# Minibinder variants against a DUF1330 domain-containing protein

The target was a DUF1330 domain-containing protein from Pseudomonadota.

Target sequence: MKGYWIILGSAVTDTEAQQEYGRLWGPIAEQYGAKLKVLDPAALVESHTSTRALAVEFDSYAQAKACYADPAYAEAKAMALRAYRREVLIIEGDLG

Starting binder sequence: SHKAAVANLKRRGKAAVRLAERLKRLGNPKAEGYILYVKFLLRSLEEAVAKGLRNLDDFEMLISQAERSLAKEEAKQ

Computed backbone of the complex, before any changes:
């Protein structure tokens, strides 16, 4: 069973913060074997404030949780939250 | 065409990795993070396309942003 971060996000309003997120995320993604899974654009049927959805895939639910809880991710998370507003849930499954 | 757009993104991502590797050799402290980030994007793109992804807008945005970040770092050298 795979683990996923499902991320609902607004438009980016701080491009420097998003760029810094990418730089901080790269080593973390490598450590955890994370892959970006682009969802169907129509998957976000309705939202008050979010305009897009995406998923990050991990080899297991435990790895998905461990990555989010890693102190290294806390710095990257701070940059993401400066860059745009997001909601994140962590699920187990296989999205294909 | 979709095939040409995928090839374009792969080519640009590989070039971005080469630039980031050169900046690392020059001592730029941000370079390693960008190397690993663009590699993450490229591996994710390859898998997504192999599984039938047609809409490349997210990858275009992310690769373009990485290209701009690396150009900024290069200008500081």
């Amino acid at each position: 069973m795979k683990g996923y971060w499902i991320i609902l996000g607004s438009a980016v309003t701080d491009t420097e913060a998003q760029q810094e997120y990418g730089r901080l995320w790269g080593p973390i993604a490598e450590q955890y074997g994370a892959k970006l899974k682009v969802l169907d654009p129509a998957a976000l049927v309705e939202s008050h404030t979010s305009t897009r959805a995406l998923a990050v895939e991990f080899d297991s639910y435990a790895q998905a949780k461990a990555c989010y809880a890693d102190p290294a991710y806390a710095e990257a998370k701070a940059m993401a939250l400066r860059a745009y507003r997001r909601e994140v849930l962590i699920i187990e499954g296989d999205l294909g | 065409s979709h095939k040409a757009a995928v090839a374009n993104l792969k080519r640009r991502g590989k070039a971005a990795v080469r630039l980031a590797e050169r900046l690392k050799r020059l001592g730029n402290p941000k370079a390693e993070g960008y190397i690993l980030y663009v590699k993450f994007l490229l591996r994710s793109l390859e898998e997504a396309v192999a599984k039938g992804l047609r809409n490349l807008d997210d990858f275009e945005m992310l690769i373009s942003q990485a290209e701009r970040s690396l150009a900024k770092e290069e200008a500081k050298q």

All structures and binding effects described here, however plausible, were computed rather than measured.

## Helices 2 and 3 along the target surface

The mutation S44V replaced a serine in binder helix 2 that lay against target L36 and hydrogen-bonded to its backbone. When it was introduced, the predicted complex was weaker than that of the starting design. Valine still touched L36 but could not form the bond, and the binder shifted, pulling its Y37 and F40 off target W25. The branched side chain probably fitted poorly so close to the target strand.

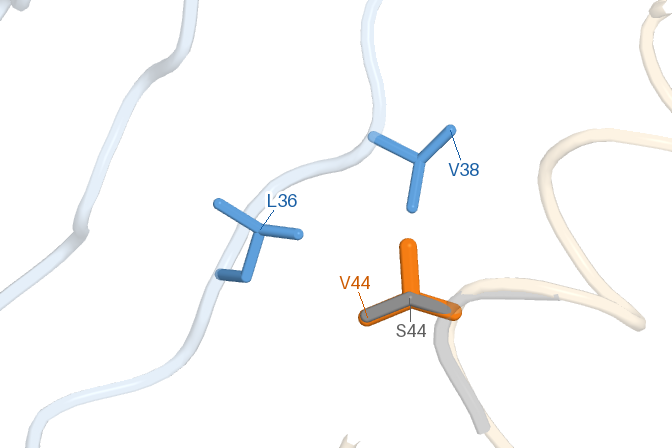
S44V near target L36 and V38, with the old binder laid onto the new pose (old side chain gray, new one orange, target residues blue). The close-ups each come from a single predicted structure, whose polar contacts are dashed; only those that persist from model to model count as bonds in the text.

In binder helix 3, S69A removed a hydroxyl that hydrogen-bonded to target Q19. The predicted binding outcome, relative to the starting design, was a large gain, and the mutation was carried forward. Alanine rested against Q19, which now formed hydrogen bonds with binder Q65 and K72. Removing the hydroxyl may have freed the glutamine for better-placed partners.

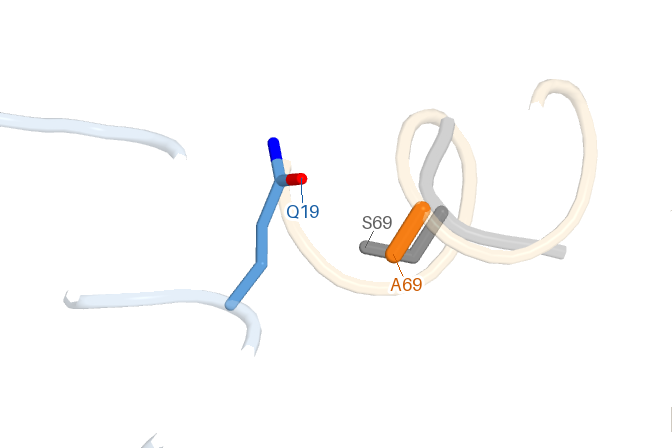
S69A beside target Q19.

L36A and Y37F were combined in helix 2, where binder L36 had covered target G26 and P27, and binder Y37 had met target G22 and W25. With both installed, the binder was predicted to be equivalent to the best design so far, and neither was kept. Both smaller residues retained these partners, although binder Q65 lost its bond to target Q19. Neither the leucine's bulk nor the tyrosine's hydroxyl appeared essential.

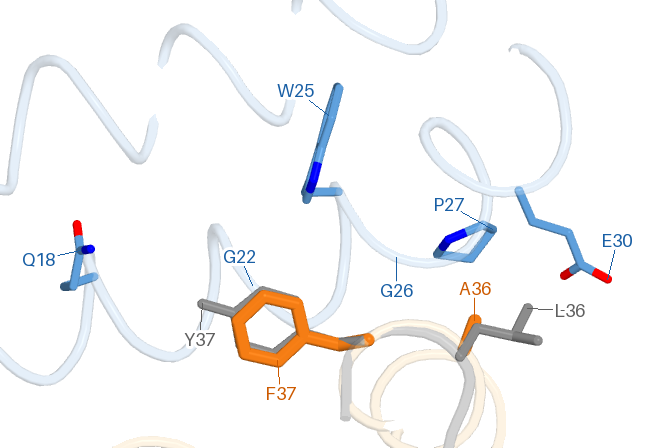
L36A and Y37F facing target G22, W25, G26 and P27.

The next variant paired Y34Q in helix 2, where tyrosine leaned on target R23, with D58E in helix 3, where aspartate touched target V38. Compared with the best design so far, it was predicted to preserve affinity and was not adopted. Binder Q34 stayed on R23, while the longer E58 added contact with target L54 and a salt bridge to target R52. The added contacts brought no evident net benefit, and the two mutations' effects could not be separated.

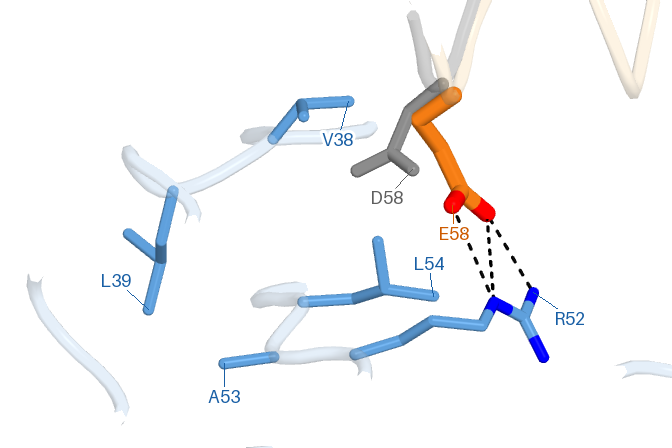
D58E with target V38, R52 and L54.

S44A and K51R both altered helix 2. Binder S44 had bonded to the backbone of target L36, and binder K51 had sat near the like charge of target K37. When the pair was introduced, the modelled complex was tighter, and both were carried forward. Alanine kept contact with L36, arginine hydrogen-bonded to the backbone of target V38, and binder L53 reached target D40, although the hydrogen bonds to target Q19 were lost. Trading repulsion for a backbone bond plausibly helped, but this variant isolated neither mutation.

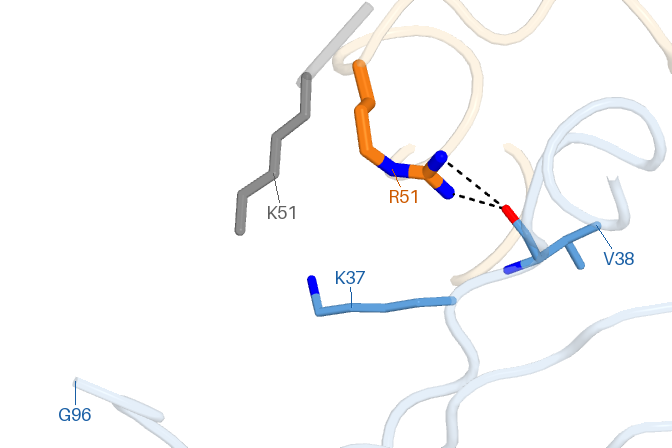
K51R among target K37, V38 and G96.

## The rim near target R23 and the binder loop

Y34I exchanged the helix 2 ring lying on target R23 for a branched aliphatic group. Against the best design so far, the computed binding outcome was a wash, and tyrosine stayed. Isoleucine touched R23 as well, suggesting that this contact did not require an aromatic ring.

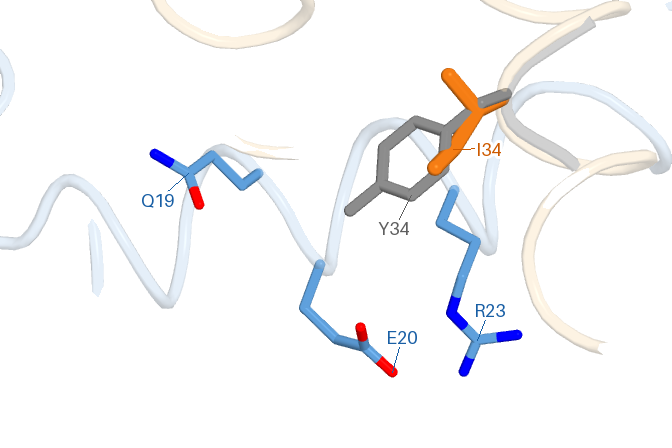
Y34I near target Q19, E20 and R23.

In the loop between binder helices 2 and 3, L53I altered a leucine touching target V38 and D40. With isoleucine installed, the design was expected to bind equally well, and it was set aside. I53 kept only D40, and binder R51, D58 and F59 also left V38. New contacts, from R51 to the backbone of target L95 and from D58 to target L39, may have compensated.

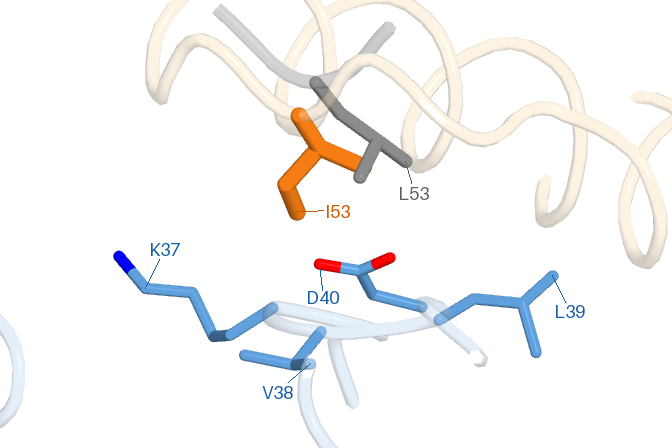
L53I alongside target K37, V38, L39 and D40.

K30Y replaced a helix 2 lysine that rested against target R23. The mutation was predicted to leave affinity unchanged and was not retained. Tyrosine lay against the same arginine, so this position seemed largely indifferent to charge and shape.

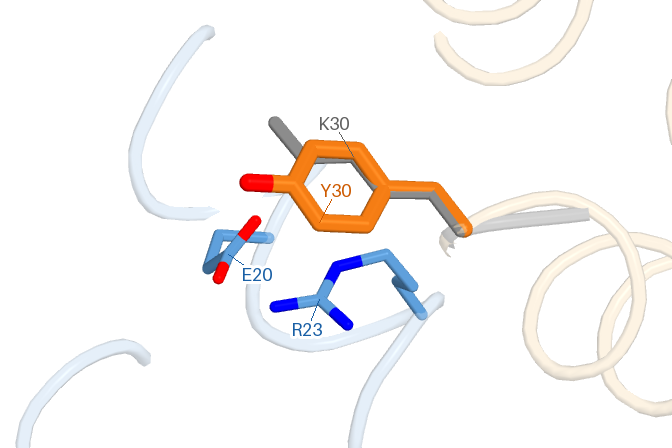
K30Y next to target E20 and R23.

## The middle of helix 2

G33W and E47D were made together in helix 2. Binder G33 had only grazed target G22, R23, G26 and P27, while binder E47 had formed a salt bridge with target K37. When both were introduced, the predicted complex was far weaker, and they were discarded. The binder could not be placed reliably, leaving its contacts unknown. Tryptophan may have crowded the target helix, and the shorter aspartate may have fallen short of K37.

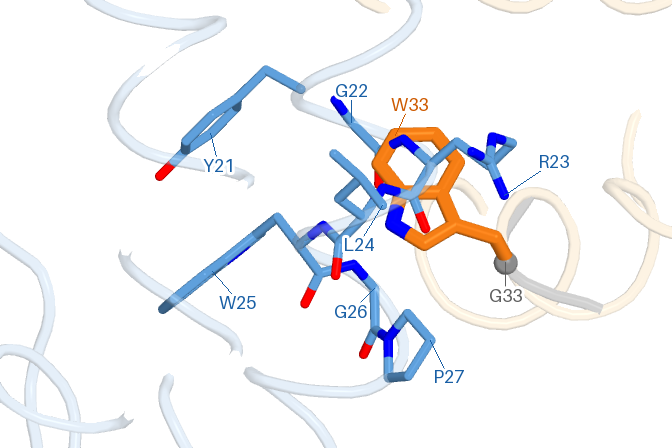
G33W laid onto the earlier design's pose, with target residues Y21 through P27.

A44W put a bulky indole where binder alanine met target L36. The predicted outcome for binding, relative to the best design so far, was a large loss, and alanine was kept. Tryptophan still touched L36, but binder L53, N55 and D58 came away from target D40, P41 and V38, respectively. The ring probably wedged this end of the interface open.

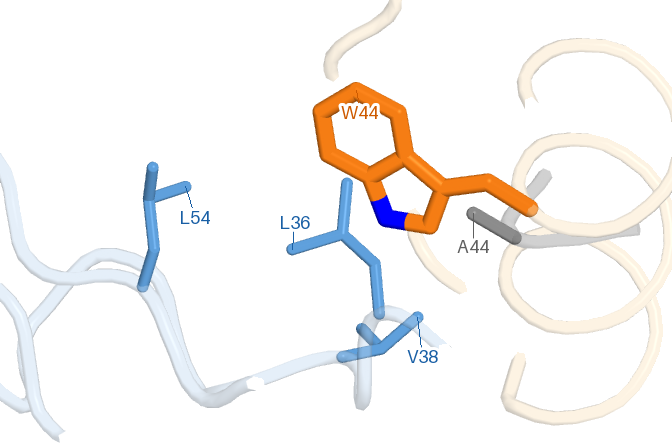
A44W with target L36, V38 and L54.

A44I gave the same alanine, opposite target L36, a branched aliphatic replacement. With it installed, the design was predicted to be a far inferior binder and was dropped. Isoleucine maintained the L36 contact, but binder F40 left target K35, and binder R51 and D58 lost their hold on target V38. As with valine, added bulk seemed to disturb the neighbouring contacts.

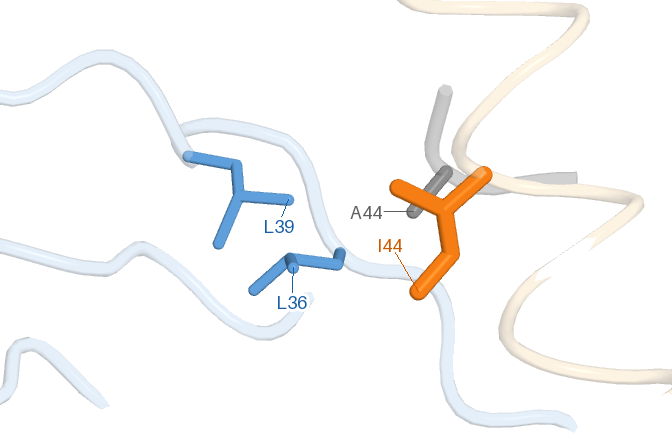
A44I beside target L36 and L39.

## Helix 1 and the flanks of the interface

A15R changed an alanine in binder helix 1 that had no consistent contact with the target. Compared with the best design so far, it was predicted to preserve affinity, and it was not carried forward. Arginine found no lasting partner either, presumably because it lay too far from the target.

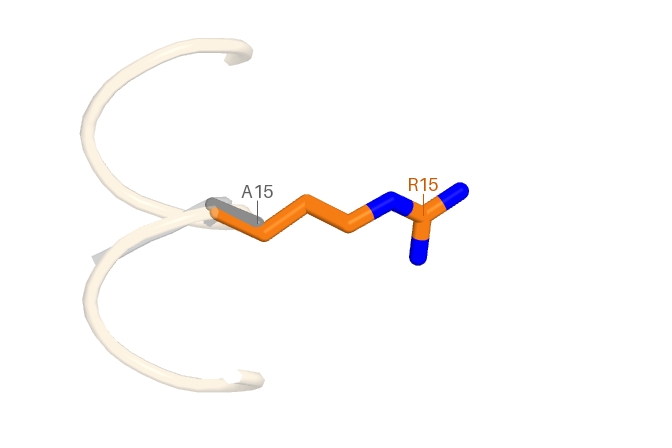
A15R, with no target residue near enough to be drawn.

K30Q in helix 2 was combined with L62T in helix 3, replacing side chains that touched target R23 and Q18, respectively. When they were introduced, the modelled complex was about as tight as before, and neither was kept. Glutamine hydrogen-bonded to R23, whereas the shorter threonine scarcely reached Q18. The effects may have cancelled, or both may have been minor.

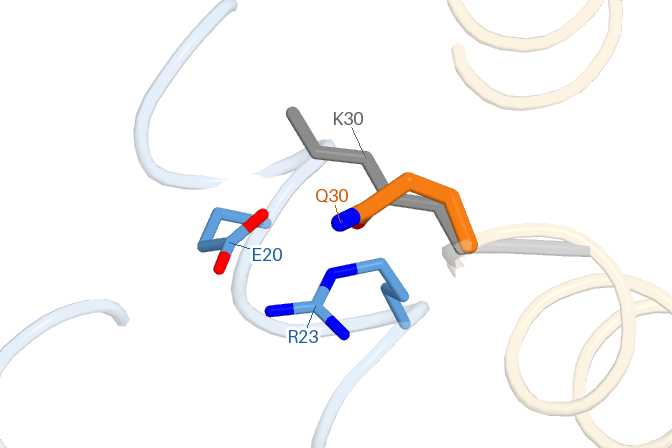
K30Q near target E20 and R23.

D58E was then made alone, lengthening the helix 3 aspartate that touched target V38. The predicted binding outcome was a gain over the best design so far, and the mutation was carried forward. Glutamate kept V38, reached target L54 and formed a salt bridge with target R52, while binder Q65 moved from target Q18 to T15 and regained its bond to Q19. The extra methylene probably brought the carboxylate within range of R52. The earlier neutral result might reflect either the accompanying Y34Q or the absence of S44A and K51R.

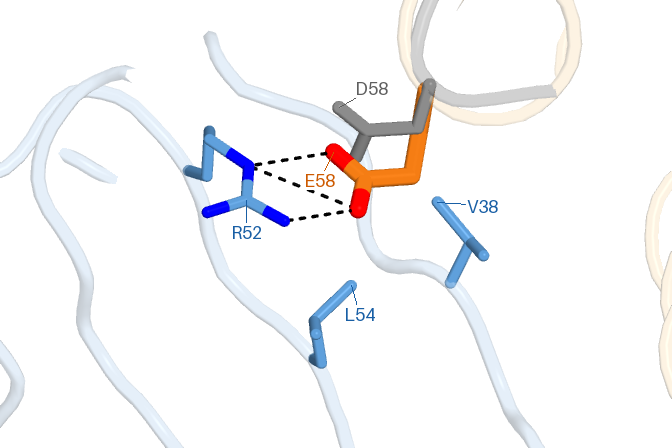
D58E facing target V38, R52 and L54.

## Helix 2 across the target helix and strand

R43Y and A44M changed adjacent helix 2 residues, an arginine salt-bridged to target E30 and the alanine against target L36. With both installed, the design was expected to be a much poorer binder and was rejected. Tyrosine had no stable partner, the salt bridge from binder E47 to target K37 disappeared, and methionine met a different patch, target A62, K65 and A66. This suggested a displaced binder, to which either crowding or the lost charge pair could have contributed.

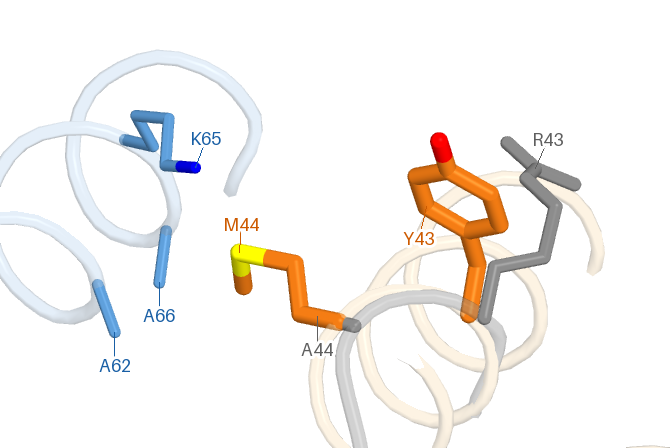
R43Y and A44M with target A62, K65 and A66, the old binder laid onto the new pose.

G33F added a ring to the binder glycine that skimmed target G22, R23, G26 and P27. It was predicted to reduce affinity greatly, and glycine was retained. No dependable binding arrangement emerged. Because this mutation was made alone, it pointed to position 33 itself, where the lack of a side chain probably let the binder and target helices approach closely.

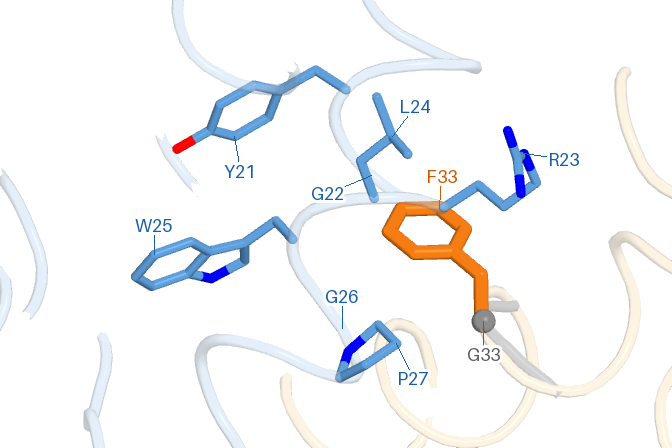
G33F laid onto the earlier design's pose, opposite target residues Y21 through P27.

Y34W enlarged the helix 2 ring resting on target R23. When it was introduced, the predicted strength of the complex was essentially unchanged, and it was not adopted. Tryptophan touched target Q19 as well as R23, but extra surface at this rim apparently added little.

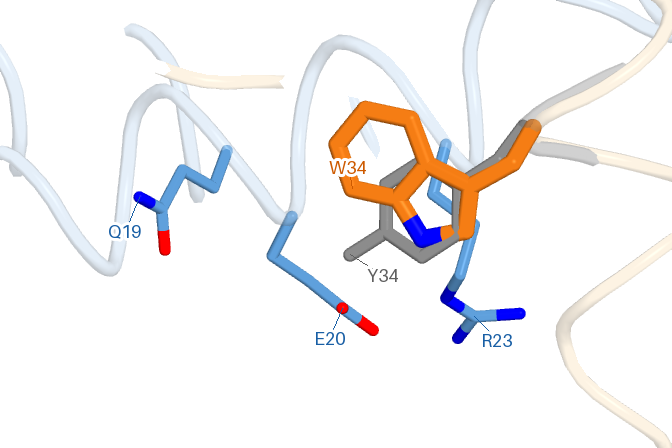
Y34W beside target Q19, E20 and R23.

G33W was next paired with F40Y. Binder G33 had lightly brushed the target helix, and binder F40 had nestled among target W25, A29, K35 and L36. The computed binding outcome, against the best design so far, was a loss, and neither mutation was kept. Tryptophan settled on target R23 and P27, while tyrosine preserved the phenylalanine's contacts and hydrogen-bonded to W25. Bulk at position 33 was again the likely cost. The loss was milder than with the other G33 variants, but F40Y was never assessed alone.

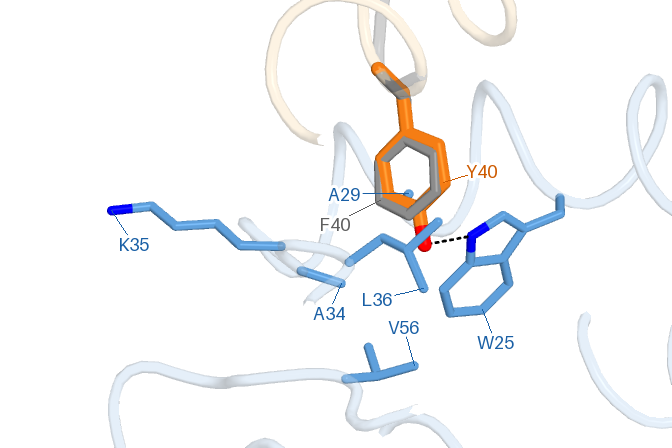
F40Y among target W25, A29, K35 and L36.

A44S restored the starting serine where binder alanine touched target L36. With it installed, the design was predicted to be an equivalent binder, and alanine remained. Serine contacted L36 without recovering its backbone hydrogen bond. Small size thus seemed to matter more than polarity, which hinted that K51R accounted for much of the earlier paired gain.

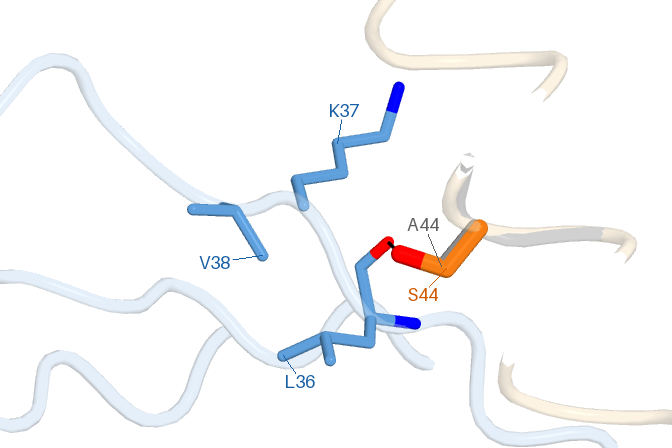
A44S next to target L36, K37 and V38.

## The interface as a whole

The best design overall carried S44A, K51R, D58E and S69A. It was predicted to bind far better than the starting design, and its interface was modelled with confidence.

Final binder sequence: SHKAAVANLKRRGKAAVRLAERLKRLGNPKAEGYILYVKFLLRALEEAVARGLRNLDEFEMLISQAERALAKEEAKQ

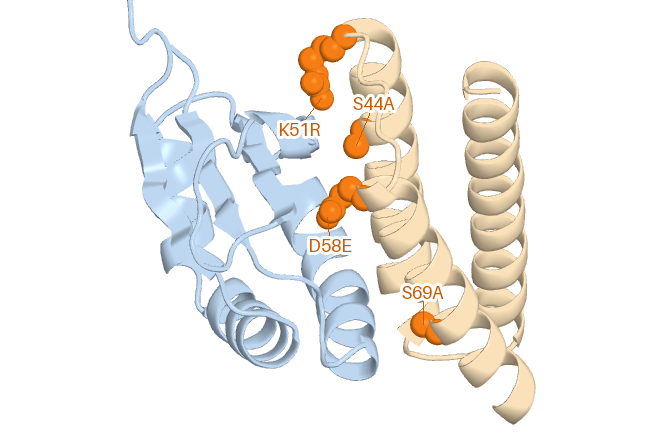
The whole final complex, with the target pale blue, the binder pale orange and the side chains changed by S44A, K51R, D58E and S69A as orange spheres.

The predictions favored a binder whose helix 2 lay close against the target, with aromatic residues at positions 37 and 40 against target W25, glycine at 33, and alanine or serine at 44. Around this centre, binder R43 and E47 paired with target E30 and K37, although neither was varied alone. Long charged side chains suited the target's strands, with arginine at 51 reaching the backbone of target V38 and glutamate at 58 reaching target R52. At binder position 69, facing target Q19, alanine was strongly preferred to serine.

Binder positions 15, 30, 34, 36, 53 and 62 tolerated the substitutions tried, with no evident benefit. The changes to avoid, according to the predictions, were aromatic rings at position 33 and branched or bulky side chains at position 44, where the target appeared to leave little room.